Fitting a minibinder to an Apibacter AhpC/TSA family protein

How can a small protein cover a surface where oily side chains lie among charged and polar ones? Shielding the oily groups from water is favorable, but any polar group buried along the way needs a new partner. This site on an AhpC/TSA family protein from Apibacter poses that problem to a 72-residue minibinder.

Target sequence: MVKKIYSYLFLIFFNVIIGQALSVPSTKVIHDIKVITFSDLKNIIEDENDKFLVVNFWATWCMPCVVEIPSFMKINEKYKNNAGYKMILINLNPVKNIEFVKRFMRKYSISTDVYLLDDLENMEEWIPSIDPSWEGSIPATVFYKKGIKILFKEQVLNEKELDAIISSNVLTVQHSPEIPK

Starting binder: DEAQELIEEVKKALEENPEVEKEFEVPSSKMRDFDNMMFIVGDEGNIGIGFKVFFRDGKTIAQVKFVKKEDQ

All structures here are predictions, and every change in binding is computed from them, not measured. Each candidate is made from the baseline, the best design so far, and compared with it. The first baseline is the starting binder, which cannot be placed reliably on the target.

1. What does K52T do, trading a long, positive side chain in the binder's strand 2 for a short, branched one? With the baseline's position uncertain, K52 has no assignable partners. Computed binding goes down, and K52 stays. The candidate's placement is uncertain too, so contacts cannot explain the loss.

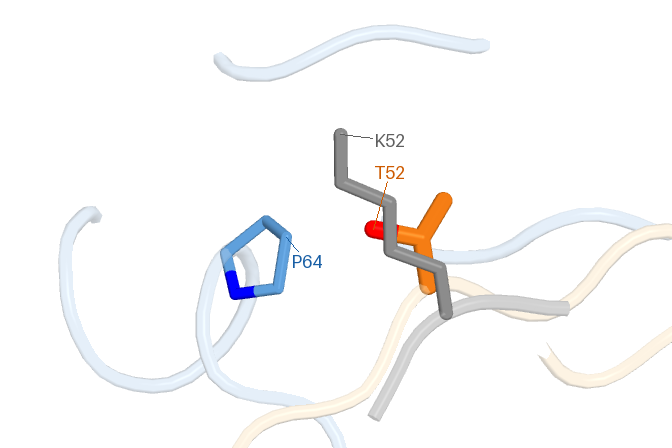
K52T near target P64, with the old binder laid onto the new pose, the old side chain gray, the new one orange and target residues blue. In every panel, a dashed line is a polar contact in that particular model; the text counts only contacts that most of the models share.

2. How does D43E fare, lengthening an acid in the binder's helix 2 whose contacts are likewise unknown? The candidate is a poorer predicted binder and is set aside. The charge is unchanged, and no dependable structure shows what the extra carbon does.

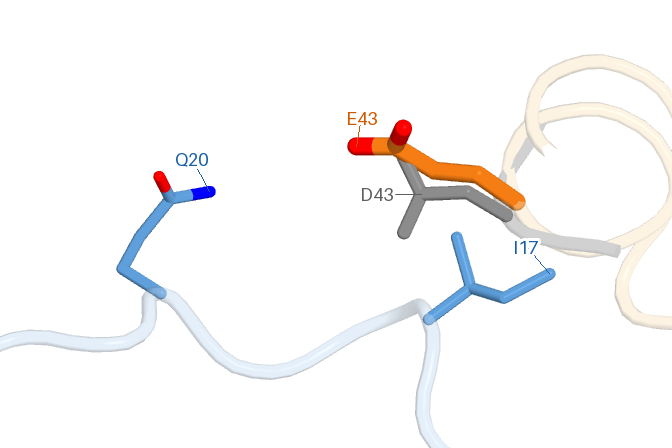
D43E with target I17 and Q20, the old binder laid onto the new pose.

3. What if the same aspartate becomes a nonpolar residue of similar shape, through D43L? This edit is expected to reduce affinity, so the baseline stands. The binding geometry remains unresolved, and so does the cause.

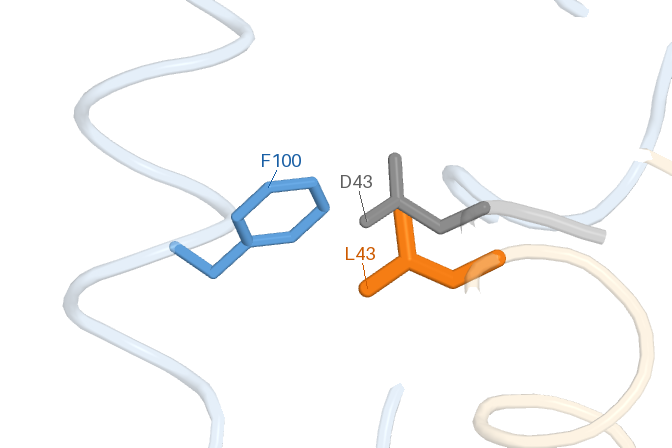
D43L with target F100.

4. What comes of adding aromatic rings with M38Y in helix 2 and V53F in strand 2, where neither original residue has established contacts? Computed binding falls, and both edits are dropped. The candidate has no trustworthy placement, and either edit could be responsible.

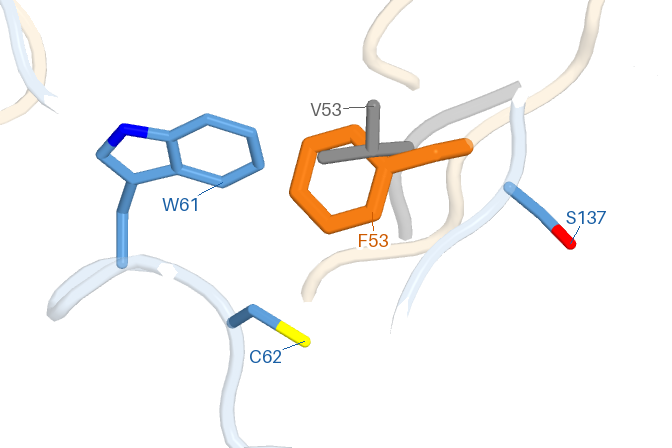
V53F with target W61, C62 and S137, the old binder laid onto the new pose.

5. How does the binder respond to F54D, which replaces a strand 2 ring of unknown contacts with a small acid? Computed binding goes up, making this the baseline. The binder now has a credible position on the target, although its D54 makes no consistent contact there. The benefit may be indirect: removing an oily side chain could discourage competing arrangements.

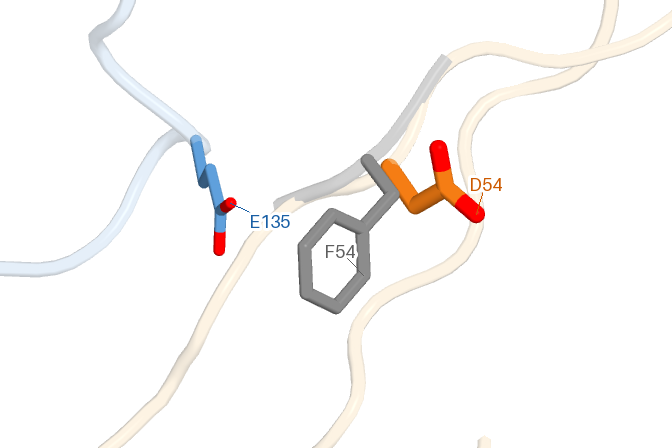
F54D with target E135.

6. What happens with I49F, in strand 2? Binder I49 rests against target W61, and its backbone hydrogen-bonds to the backbone of target M63. The result is a far poorer predicted binder, so I49 is retained. The complex loses its defined arrangement. Isoleucine favors strands, and a larger ring may crowd the tryptophan and disturb the backbone pairing.

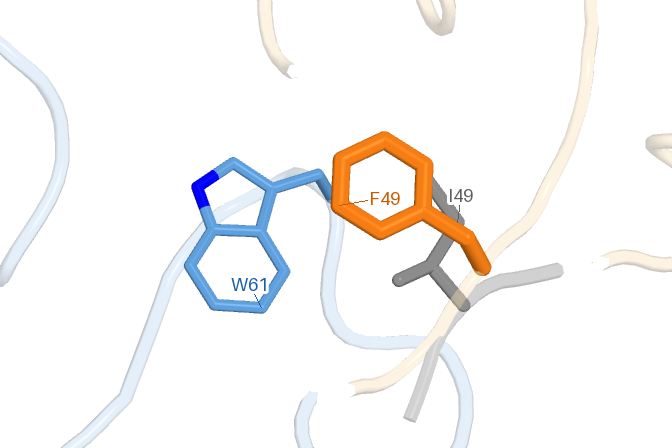
I49F with target W61.

7. What follows from making S29N and G42L together in helix 2? Binder S29 grazes target E121, while binder G42 just reaches target W61. Computed binding drops sharply, and neither edit is kept. The binder can no longer be placed with confidence. Leucine may be too bulky for the space beside the tryptophan, but its effect cannot be separated from that of S29N.

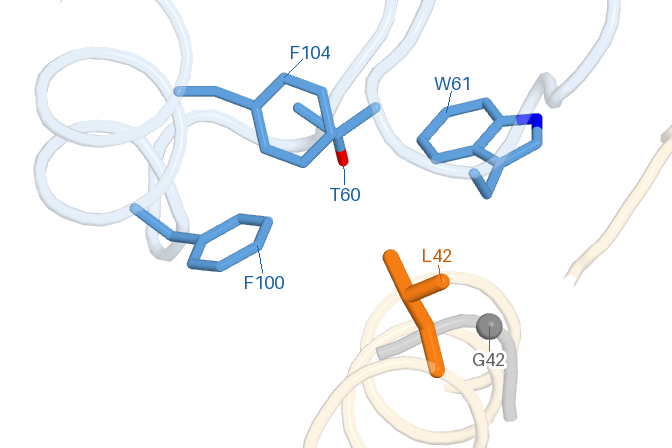
G42L with target T60, W61, F100 and F104.

8. How does a flexible, nonpolar side chain fare in D43M? In the current baseline, binder D43 lies against target F100. The edit is expected to reduce affinity greatly and is discarded. No reliable contacts remain to explain why, but an aromatic neighbor evidently does not guarantee that an oily replacement will suit.

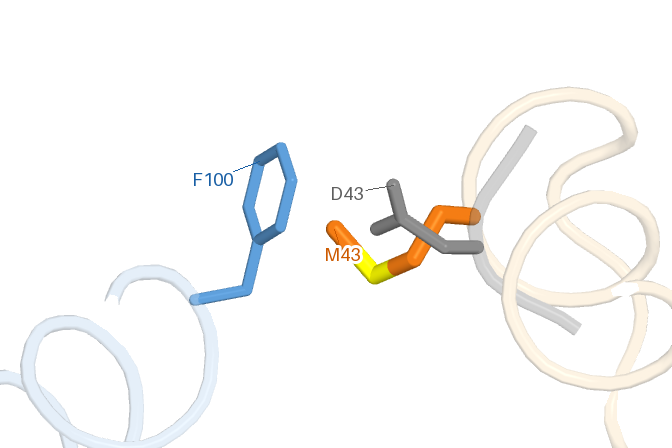
D43M with target F100.

9. What does a little more reach do in D35E? From helix 2, binder D35 hydrogen-bonds to target W61 and sits against target N93, P94 and L120. Computed binding goes down steeply, leaving the baseline as it is. The candidate's position becomes uncertain. Perhaps the longer side chain carries its charge past the hydrogen-bonding position and into nonpolar surroundings.

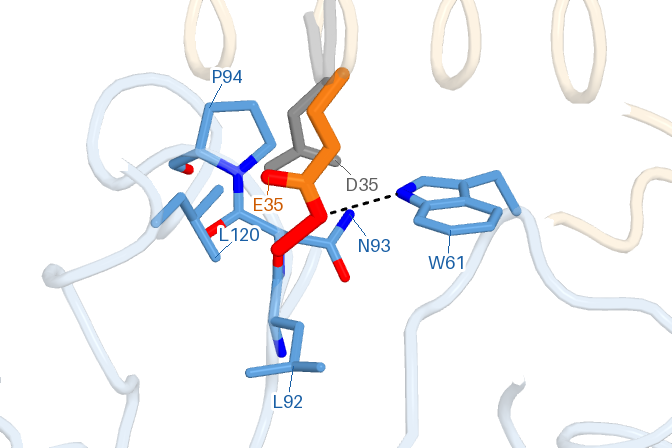
D35E with target W61, L92, N93, P94 and L120.

10. What is the effect of F51A, which cuts a strand 2 side chain back to a methyl group? Binder F51 presses against target W61. The candidate is a far better predicted binder and becomes the baseline. Binder A51 still touches that tryptophan, so the contact does not require a ring. The smaller residue plausibly lets the strand settle against the target with less crowding.

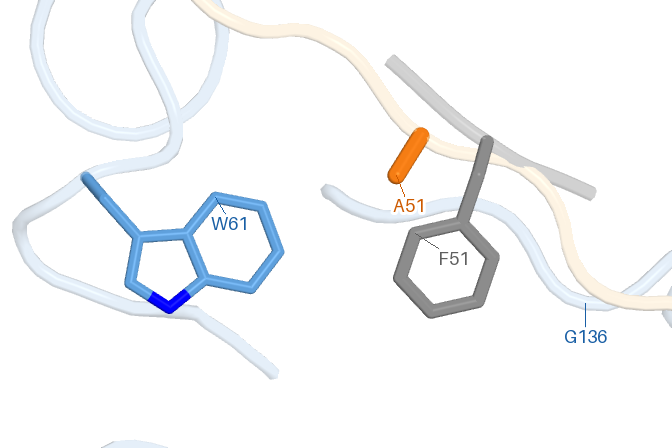
F51A with target W61 and G136.

11. What about adding a methyl group next door, with G50A? Binder G50 has no persistent partner on the target. Computed binding rises, and the edit is carried forward. Binder A50 now meets target P64. The gain may come from this small nonpolar contact, from a strand made less flexible by losing a glycine, or from both.

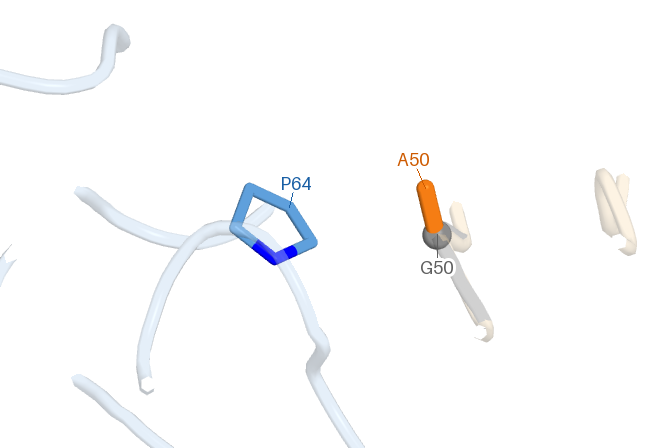
G50A with target P64.

12. How does G42S turn out, adding a small polar side chain to helix 2? In this baseline, binder G42 makes no lasting contact with the target. The edit is expected to enhance affinity and joins the baseline. Binder S42 nestles against target W61, suggesting that serine fills a small gap, one that the leucine of candidate 7 may have overfilled.

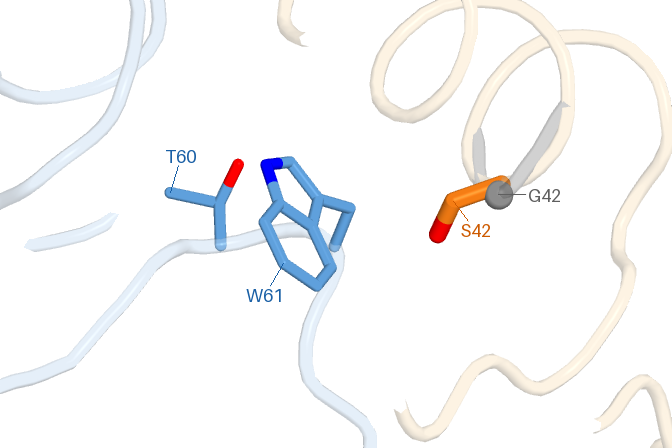
G42S with target T60 and W61.

13. What happens when D35F and D43E arrive together in helix 2? Binder D35 still hydrogen-bonds to target W61 and contacts N93, P94 and L120, while binder D43 leans on target F100. Computed binding goes up, and both edits are kept. Binder F35 gives up the hydrogen bond and lies among target W61, L92, P94, L120 and M123, while binder E43 stays against F100. Elsewhere, binder R32 gains contact with target P94, and binder V53 shifts its packing from target G136 to M123. A ring in a nonpolar pocket is a plausible explanation, especially as D43E alone lowers computed binding in candidate 2. That comparison uses a different baseline, however, so the credit belongs to the pair.

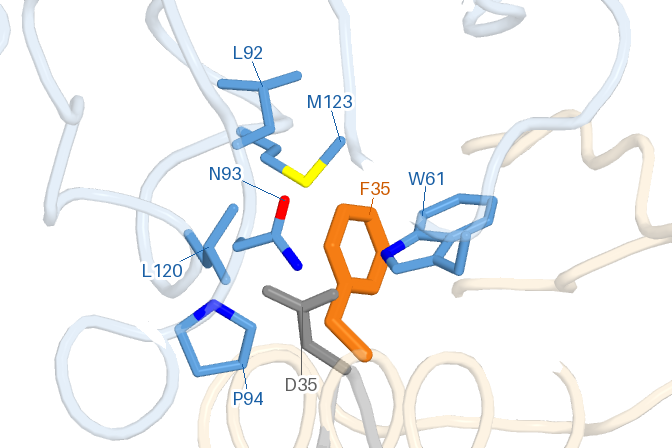
D35F with target W61, L92, N93, P94, L120 and M123.

14. What does a negative charge do in N36D, in helix 2? Binder N36 lies along target K96 and hydrogen-bonds to target N97. Computed binding is about the same, and the baseline keeps N36. Binder D36 preserves both interactions and adds a salt bridge to the lysine. The cost of drawing water away from the charges may cancel their attraction.

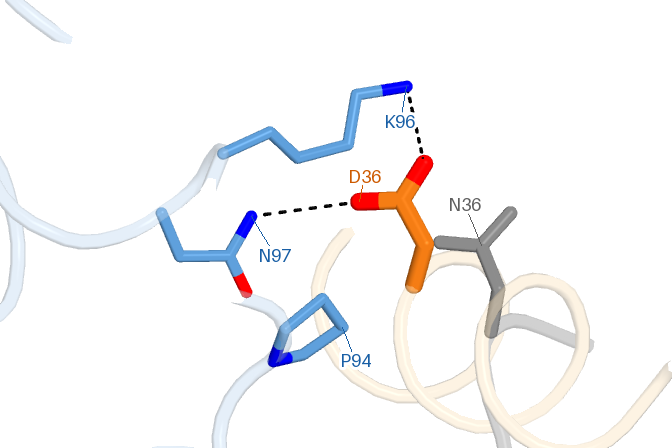
N36D with target P94, K96 and N97.

15. How do S28Y in helix 2 and V53K in strand 2 work out together? Binder S28 brushes target E121 and E124. Binder V53 sits against target M123 and shares a backbone hydrogen bond with target G136. This is a much poorer predicted binder, and it is set aside. Binder Y28 rests on target E124 and binder R32 gains packing against target E121, but binder K53 only skims target E135 and G136. Losing the valine's nonpolar contact and backbone bond is a likely cause, though neither edit is tested alone.

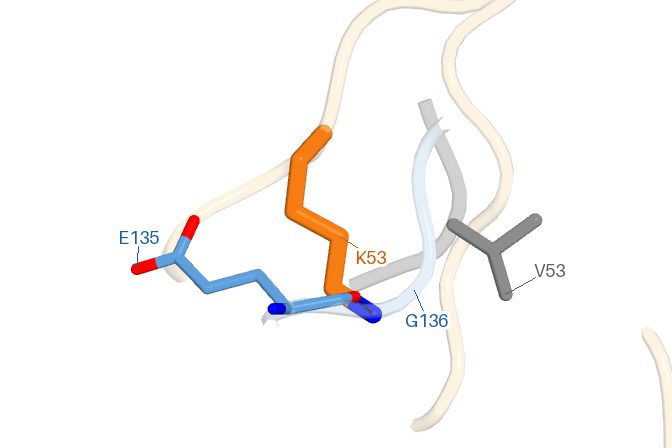
V53K with target E135 and G136, the old binder laid onto the new pose.

16. What results from F39E, which swaps a helix 2 ring for an acid? Binder F39 lies against target N97 and F100. Predicted affinity is essentially unchanged, so F39 remains. Binder E39 keeps those neighbors and adds a hydrogen bond to target N93, which may make up for the smaller nonpolar surface.

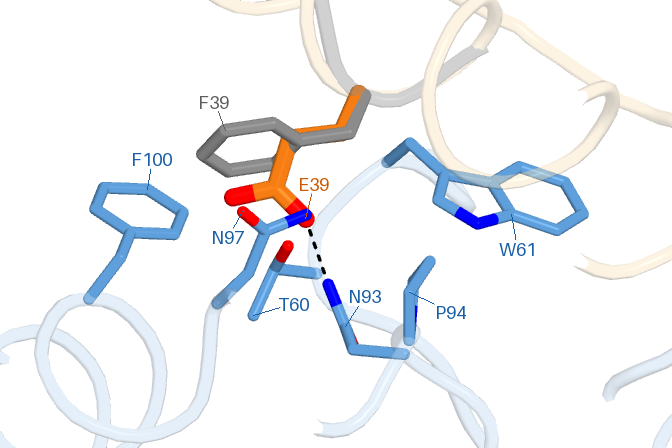
F39E with target T60, W61, N93, P94, N97 and F100.

The best design of the series is candidate 13, carrying D35F, G42S, D43E, G50A, F51A and F54D. It is a far better predicted binder than the start, and its interface is modelled with confidence.

Final binder: DEAQELIEEVKKALEENPEVEKEFEVPSSKMRDFFNMMFIVSEEGNIGIAAKVDFRDGKTIAQVKFVKKEDQ

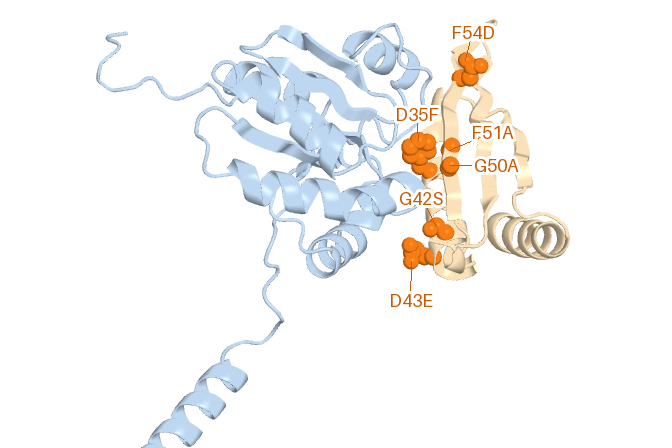
The whole final complex, with the target pale blue, the binder pale orange and side chains that differ from the start as orange spheres.

What, then, does this target want from a binder? The predictions favor a helix and a strand that close around target W61, using binder F35, M38 and S42 from helix 2 and I49 and A51 from strand 2. Size appears to matter here: alanine is preferred to phenylalanine at 51, isoleucine to phenylalanine at 49, and serine to glycine at 42.

Along the helix, the favored design has an aromatic ring at 35, accompanied by glutamate at 43. Binder F35 and M31 cover target L120 and M123, while binder R32 forms salt bridges with target D118 and E121. Binder positions 36 and 39 each accept an acid, but the added polar bonds bring no clear predicted gain.

Along the strand, the modelled interface pairs the backbones of binder I49 and V53 with those of target M63 and G136. Alanine at 50 meets target P64, binder K52 forms a salt bridge with target E135, and binder F55 covers target M123, E124 and I127. Aspartate is favored over phenylalanine at 54, even without a steady contact.

The predictions argue against extra bulk at binder positions 49 and 51, glutamate at 35, leucine or methionine at 43, and threonine at 52. Paired edits suggest, less firmly, avoiding leucine at 42 and keeping valine at 53.